# Substitutions in a minibinder against *Haemophilus ducreyi* dephospho-CoA kinase

The surface of *Haemophilus ducreyi* dephospho-CoA kinase covered by the binder consisted of helices and adjoining loops, with nonpolar side chains lying among glutamates and arginines. All structures and binding effects described here came from computation, not measurement.

Target sequence: MAFVVGLTGGIASGKTTIANMFAELGATIIDADIVARQVVTKGSPLFLKIVQHFGQQVLTTQGELNRAQLRQLIFANQVEKNWLNNLLHPAIRREMLIQLRQARGPYVLFVVPLLIENKLIEFCQRVLVIDVYPEVQLARALTRDRSNIATIRGIMASQVNRLTRLSYANDIIENNLPLAESLERLQMQVQQLHQYYLTLATQQE

Starting binder sequence (88 residues): SRKAALREVAEALYGLSLANPLYKHMSKKQKRTYDKLKAQVEAHKADVDGGKLTNAETIAKSRSLQAQLRVLLRSVWNDEGDGEDDDD

Co-folded model of the target and the binder:
Amino acid sequence: MAFVVGLTGGIASGKTTIANMFAELGATIIDADIVARQVVTKGSPLFLKIVQHFGQQVLTTQGELNRAQLRQLIFANQVEKNWLNNLLHPAIRREMLIQLRQARGPYVLFVVPLLIENKLIEFCQRVLVIDVYPEVQLARALTRDRSNIATIRGIMASQVNRLTRLSYANDIIENNLPLAESLERLQMQVQQLHQYYLTLATQQE
Amino acid sequence: SRKAALREVAEALYGLSLANPLYKHMSKKQKRTYDKLKAQVEAHKADVDGGKLTNAETIAKSRSLQAQLRVLLRSVWNDEGDGEDDDD
């Protein structure tokens, strides 16, 4: 099993930007959001169960899962939401573990927005946190998402707070500045961490 | 150094740019603070561009403005919601 570095951070912290920098250096990436989509790929056992339960209304014209329609069907229906979550969560967790065990490379960057909240820390030998002040997160998310401020505050309230997130960190990348002002610093930090993770992976065997 | 001083100015400008999308959610007191800080940051930038400040003076003034902008941003984050205006 490869050495696993969990990458996490709050909304608008820049996780994708940092993950891409690691990928450019050759790091193996397992992205939890991608895994979640894979378990419900057209024709999969879970895809078929979802279609059987909700009917063809959850399909696009191309026969793919219509995630927006599914979201609408469960929005105000806690029974259906619980049914879907109970179906998906064990399968997503199992698939993440399979991919982590099959991953090749000295180490794997395991990118998980809700790493702490979903108790996925146990899969990680090292945790990298992208740290951003909550007021900076709020401002960035408001500009980026065109959501109202109450929605963004609600999302942030559902995540662990900054101090809790930092308490799990082995490594921290601060990302409070715009990319144009910080690109070279971030690239240098990522390169240094990449080399360090290669070393730690060797020591693990 | 000149690069370090200019970086501090850029960070003050960034703090202002973060505050701008929050303006409509600010209280009257917070809006007055924002308007004052915006004018001060713009005047400081002009003084720096005009060669009126040493590198040390540039750094000190820039950091003071950054700190005030951070306090403003944090106060908006700490509000419970719609930022009802205060007439005082």

Initially, binder helix 1 lay along the target from Leu177 and Pro178, past Val136, Leu138 and Ala139, to Ile149. Helix 3 covered target Pro134, Glu135, Leu138, Arg153 and Met156. Each step modified the best design so far, termed the parent, and was compared with it.

## 1. Arg74 to Gln

Owing to the substitution of Arg74 to Gln, the complex was predicted neither to strengthen nor to weaken appreciably. This helix 3 residue exchanged its salt bridge with target Glu135 for a hydrogen bond, suggesting that a neutral polar partner sufficed. The parent was retained.

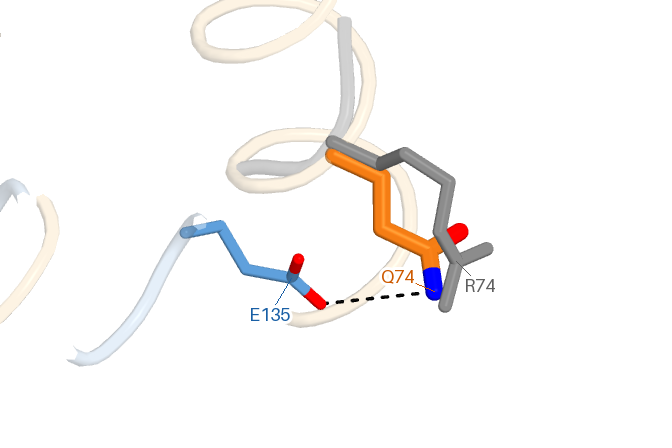
Binder Arg74 to Gln beside target Glu135, with the old side chain in gray, the new in orange and the target residue in blue. Throughout, dashed lines are the polar contacts of just the one model drawn; the text follows the consensus of the predictions, so the two can differ.

## 2. His25 to Tyr and Arg74 to Gln

After His25 to Tyr and Arg74 to Gln, the binder was predicted to bind slightly more tightly. In helix 1, Tyr25 preserved the histidine's contact with target Ile149, hydrogen-bonded to that residue's backbone and reached target Leu142. Gln74 rested against target Glu135 without the salt bridge. Because Gln74 alone had changed little, the tyrosine probably supplied the gain. Both were carried forward.

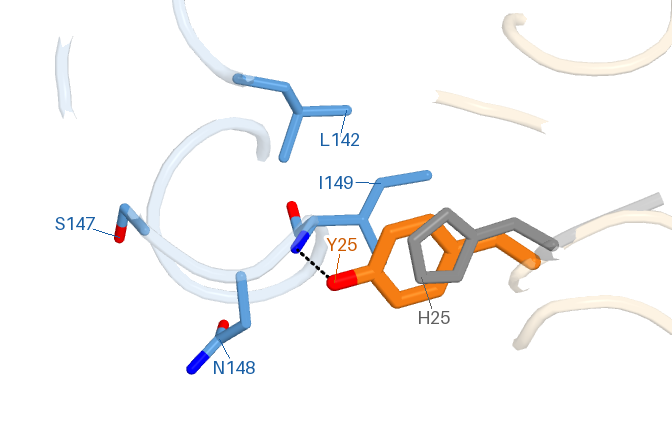
Binder His25 to Tyr, with target Leu142, Ser147, Asn148 and Ile149.

## 3. Asp79 to Glu

The Asp79 to Glu variant was compared with the parent, and its predicted binding was judged better. In the loop after helix 3, aspartate had only grazed target Arg153, whereas glutamate lay against it and formed a salt bridge. The extra methylene plausibly brought the charges within reach. This variant became the parent.

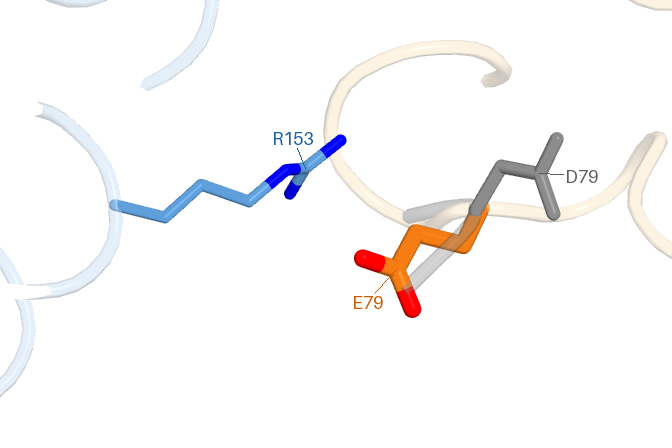
Binder Asp79 to Glu, with target Arg153.

## 4. Arg7 to His

Arg7 to His in the binder gave poorer predicted binding than the parent. The helix 1 arginine had scarcely met target Glu181, while histidine contacted it and formed a hydrogen bond. Binder Arg70 also gained a hydrogen bond to target Tyr133. These added contacts did not explain the decline, and the substitution was discarded.

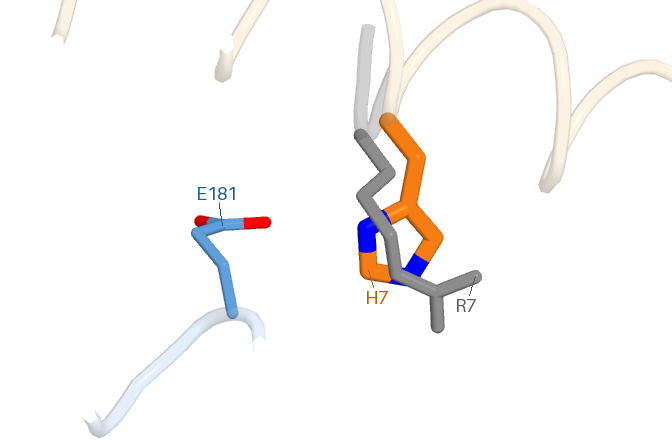
Binder Arg7 to His, with target Glu181.

## 5. Arg7 to Ser and Pro21 to Ala

Owing to Arg7 to Ser and Pro21 to Ala, the modelled complex weakened. Both helix 1 positions remained peripheral, residue 7 near target Glu181 and residue 21 near Ala139, Leu142 and Thr143. Binder Lys3 gained a salt bridge with target Glu184, and binder Leu22 traded target Leu142 for Ala139. That shift may have been unfavorable, but neither substitution could be blamed individually. The parent was retained.

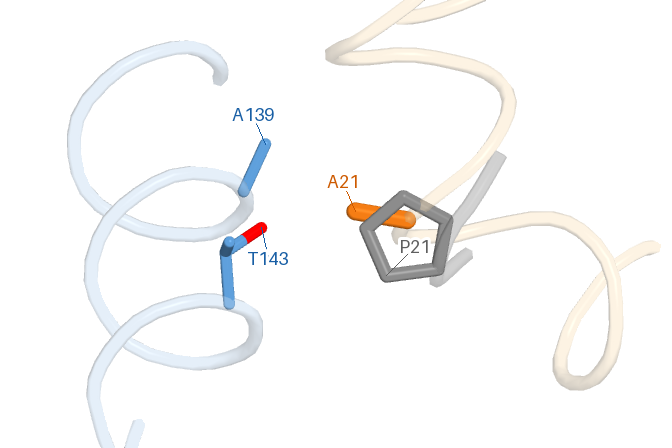
Binder Pro21 to Ala, with target Ala139 and Thr143.

## 6. Trp77 to Tyr and Glu79 to Asn

After Trp77 to Tyr and Glu79 to Asn, the binder was expected to bind slightly more loosely. The smaller ring in helix 3 still covered target Pro134, Glu135, Leu138 and Met156, but no longer leaned on Arg153, although the backbone hydrogen bond persisted. Asn79 replaced the salt bridge to target Arg153 with a hydrogen bond. New contacts, including a salt bridge from binder Arg7 to target Glu181, may have offered partial compensation. Neither substitution was kept.

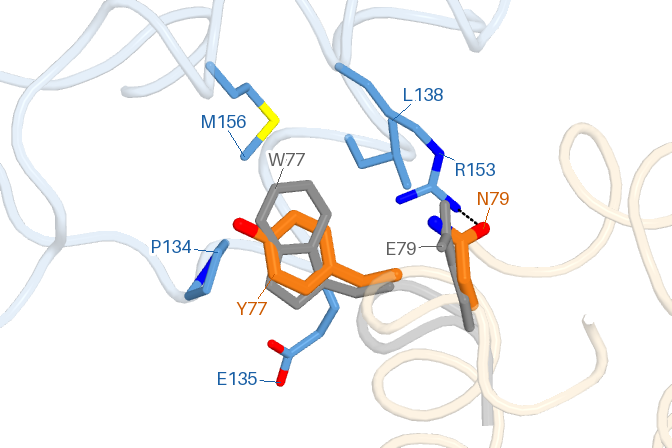
Binder Trp77 to Tyr and Glu79 to Asn, with target Pro134, Glu135, Leu138, Arg153 and Met156.

## 7. Leu18 to Phe and Gln74 to Tyr

The variant combining Leu18 to Phe and Gln74 to Tyr was assessed against the parent, and its computed binding was worse. In helix 1, Phe18 reached beyond target Val136 and Ala139 to Asn176 and Pro178, while Tyr74 left target Glu135 for Pro134. Binder Tyr14 switched its hydrogen bond from target Arg140 to Glu181, and binder Leu22 and Trp77 lost target Leu142 and Leu138, respectively. The added bulk seemed to disturb neighboring contacts, and the pair was dropped.

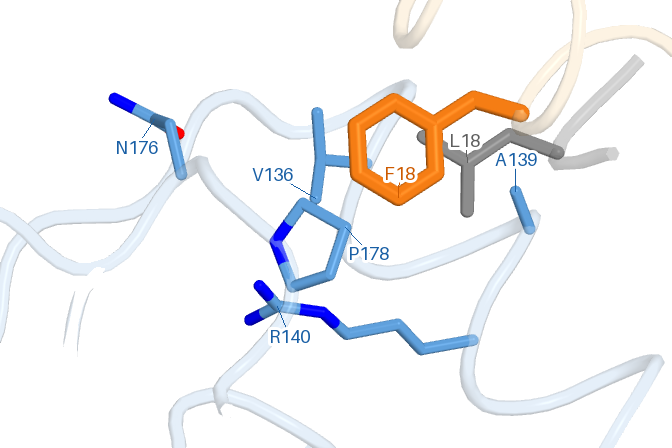
Binder Leu18 to Phe, with target Val136, Ala139, Arg140, Asn176 and Pro178.

## 8. Arg7 to Ser and Glu79 to Gly

Arg7 to Ser and Glu79 to Gly in the binder gave better predicted binding than the parent. Ser7 hydrogen-bonded to target Glu181, which arginine had only brushed, while Gly79 relinquished the salt bridge with target Arg153. That bridge was therefore dispensable in this combination. Glycine may have relaxed the loop, but the two contributions were not separated. Both were carried forward.

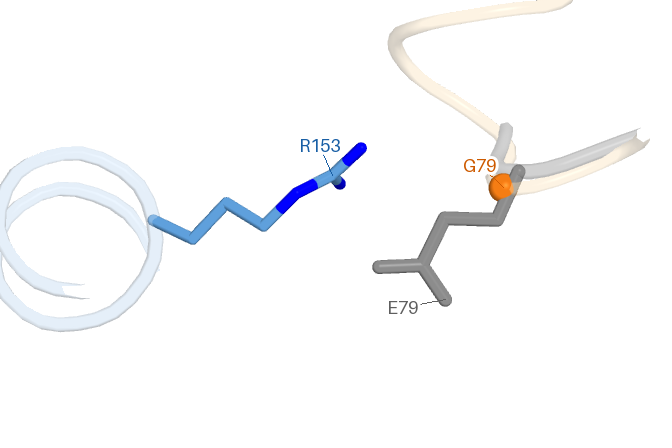
Binder Glu79 to Gly, with target Arg153.

## 9. Trp77 to Tyr

Owing to Trp77 to Tyr, now made alone, the complex was predicted to weaken greatly. Tyrosine kept the same target partners, Pro134, Glu135, Leu138 and Met156, and the backbone hydrogen bond to Arg153, so local contacts did not explain the loss. Elsewhere, binder Ser7 and Ala10 disengaged from target Glu181, and binder Arg70 gained a salt bridge with target Glu135. The larger indole may have seated the binder better, although the milder result in step 6 suggested a dependence on context. Trp77 was retained.

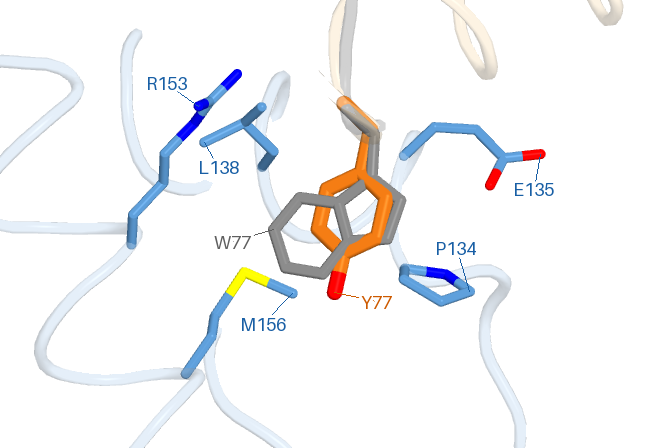
Binder Trp77 to Tyr, with target Pro134, Glu135, Leu138, Arg153 and Met156.

## 10. Glu11 to Ile

After Glu11 to Ile, the binder was predicted to bind far more tightly. This helix 1 position kept its contact with target Leu177 and added Glu181, while binder Trp77 again lay against target Arg153. Isoleucine probably offered the leucine a better nonpolar partner while removing a negative charge near target Glu181. This variant became the parent.

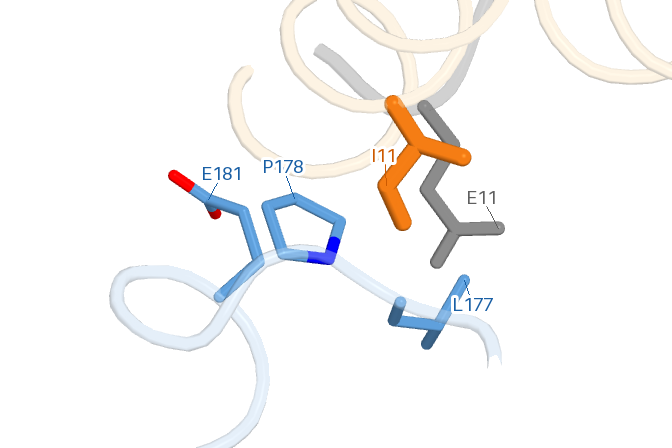
Binder Glu11 to Ile, with target Leu177, Pro178 and Glu181.

## 11. Leu22 to Phe and Trp77 to Asp

The variant carrying Leu22 to Phe and Trp77 to Asp was compared with the parent, and its predicted binding was judged far worse. In helix 1, Phe22 added target Ala139 and Ile149 to the existing Leu138 and Leu142 contacts. Asp77 lost the packing against target Pro134, Leu138, Arg153 and Met156 and placed a like charge beside Glu135. Aspartate was the more plausible cause, although it was not tested alone. Both were discarded.

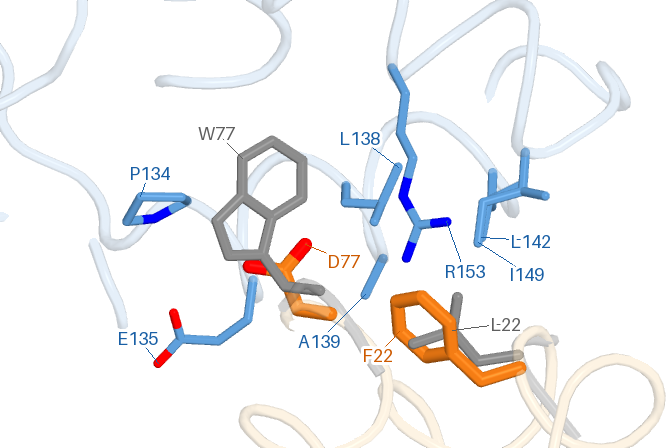
Binder Trp77 to Asp and Leu22 to Phe, with target Pro134, Glu135, Leu138, Ala139, Leu142, Ile149 and Arg153.

## 12. Ile11 to Tyr

Ile11 to Tyr in the binder gave poorer computed binding than the parent. Tyrosine maintained contact with target Leu177 and Glu181 and also reached Pro178, so lost partners did not account for the result. A compact aliphatic side chain may have fitted better than a long ring with a polar tip. Ile11 was retained.

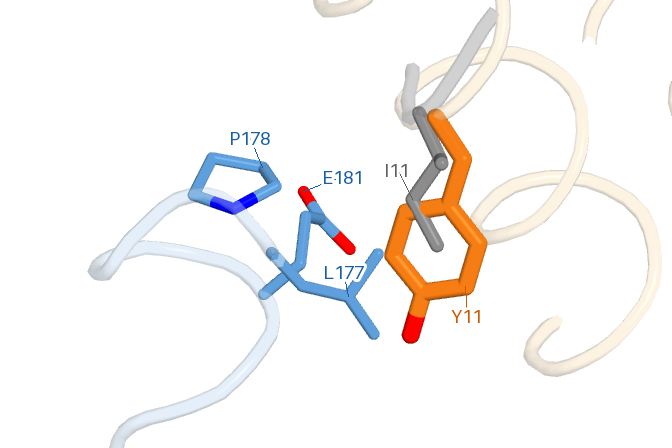
Binder Ile11 to Tyr, with target Leu177, Pro178 and Glu181.

## 13. Tyr14 to Leu and Tyr25 to Leu

Owing to Tyr14 to Leu and Tyr25 to Leu, the modelled complex weakened greatly. The binder could not be placed reliably, leaving its new contacts unknown. In the parent's helix 1, Tyr14 had hydrogen-bonded to target Arg140 and covered Leu177 and Pro178, while Tyr25 had contacted target Ile149 and bonded to its backbone. Leucine lacks both ring and hydroxyl, which plausibly mattered at one or both positions. The tyrosines were retained.

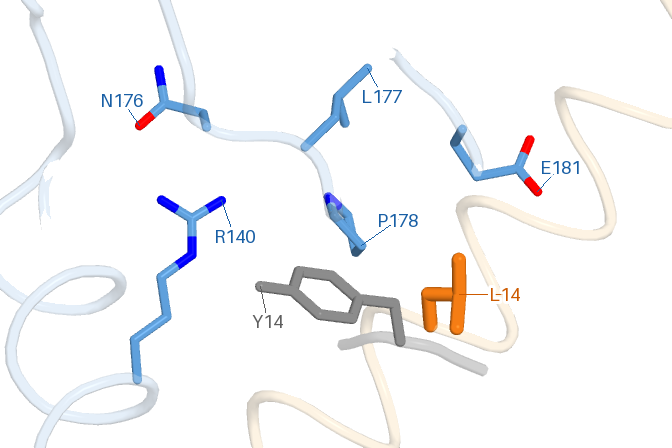
Binder Tyr14 to Leu, with target Arg140, Asn176, Leu177, Pro178 and Glu181.

## 14. Pro21 to Ala and Asp82 to Glu

After Pro21 to Ala and Asp82 to Glu, the binder was expected to bind much as before. Residue 21 still skimmed target Ala139, Leu142 and Thr143, and loop residue 82, previously without a steady partner, only grazed target Arg153. Binder Leu22 lost target Leu142, and binder Tyr25 and Gln74 lost their hydrogen bonds to the target, at little apparent net cost. The parent was unchanged.

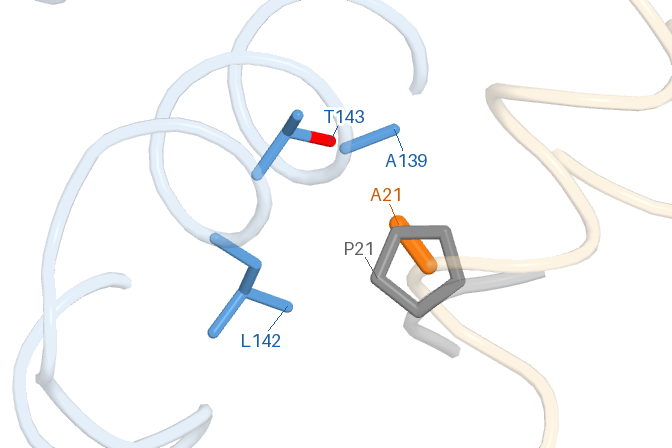
Binder Pro21 to Ala, with target Ala139, Leu142 and Thr143.

## 15. Ile11 to Tyr and Pro21 to Ile

The variant combining Ile11 to Tyr and Pro21 to Ile was assessed against the parent, and its predicted binding was worse. Tyr11 kept target Leu177 and Glu181, and Ile21 settled against target Ala139. However, binder Leu22 lost target Leu142, and binder Tyr25 lost its hydrogen bond to the target Ile149 backbone. Given step 12, Tyr11 could have explained the decline, leaving the effect of Ile21 unresolved. Neither was kept.

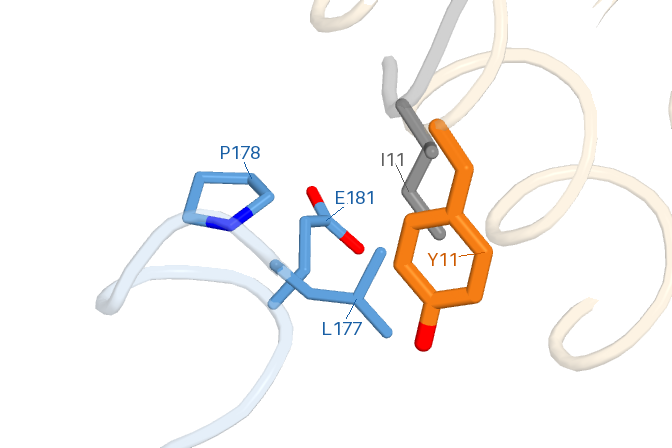
Binder Ile11 to Tyr, with target Leu177, Pro178 and Glu181.

## Final design and target preferences

The best design, from step 10, was predicted to bind far better than the start, with a confidently modelled interface. Its net substitutions were Arg7 to Ser, Glu11 to Ile, His25 to Tyr, Arg74 to Gln and Asp79 to Gly.

Final binder sequence: SRKAALSEVAIALYGLSLANPLYKYMSKKQKRTYDKLKAQVEAHKADVDGGKLTNAETIAKSRSLQAQLRVLLQSVWNGEGDGEDDDD

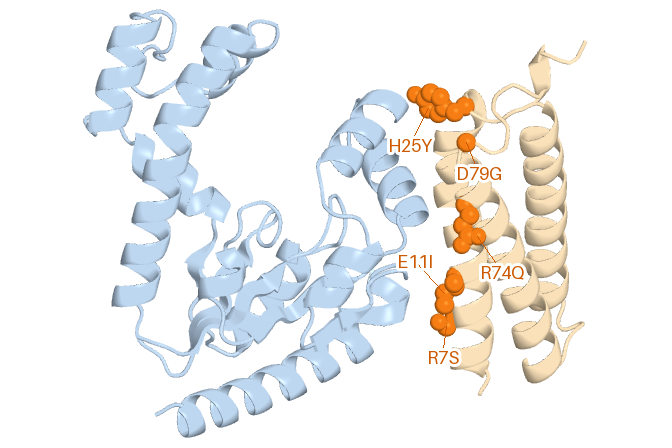
The final complex, with the target in pale blue, the binder in pale orange and side chains differing from the start as orange spheres.

On binder helix 1, the predictions favored a compact nonpolar residue at position 11 against target Leu177, and tyrosines combining packing with hydrogen bonding at 14 and 25, toward target Arg140 and Ile149. Leucines at 18 and 22 covered the nonpolar surface between them. On helix 3, the predictions favored tryptophan at 77 across target Pro134, Leu138 and Met156, and accepted arginine or glutamine at 74 beside target Glu135. Binder Ser7 and Gly79 were favored as a pair.

The predictions disfavored histidine at binder position 7, glutamate or tyrosine at 11, and tyrosine at 77. They also disfavored, as pairs, aromatic residues at 18 and 74, phenylalanine at 22 with aspartate at 77, and leucines replacing the tyrosines at 14 and 25.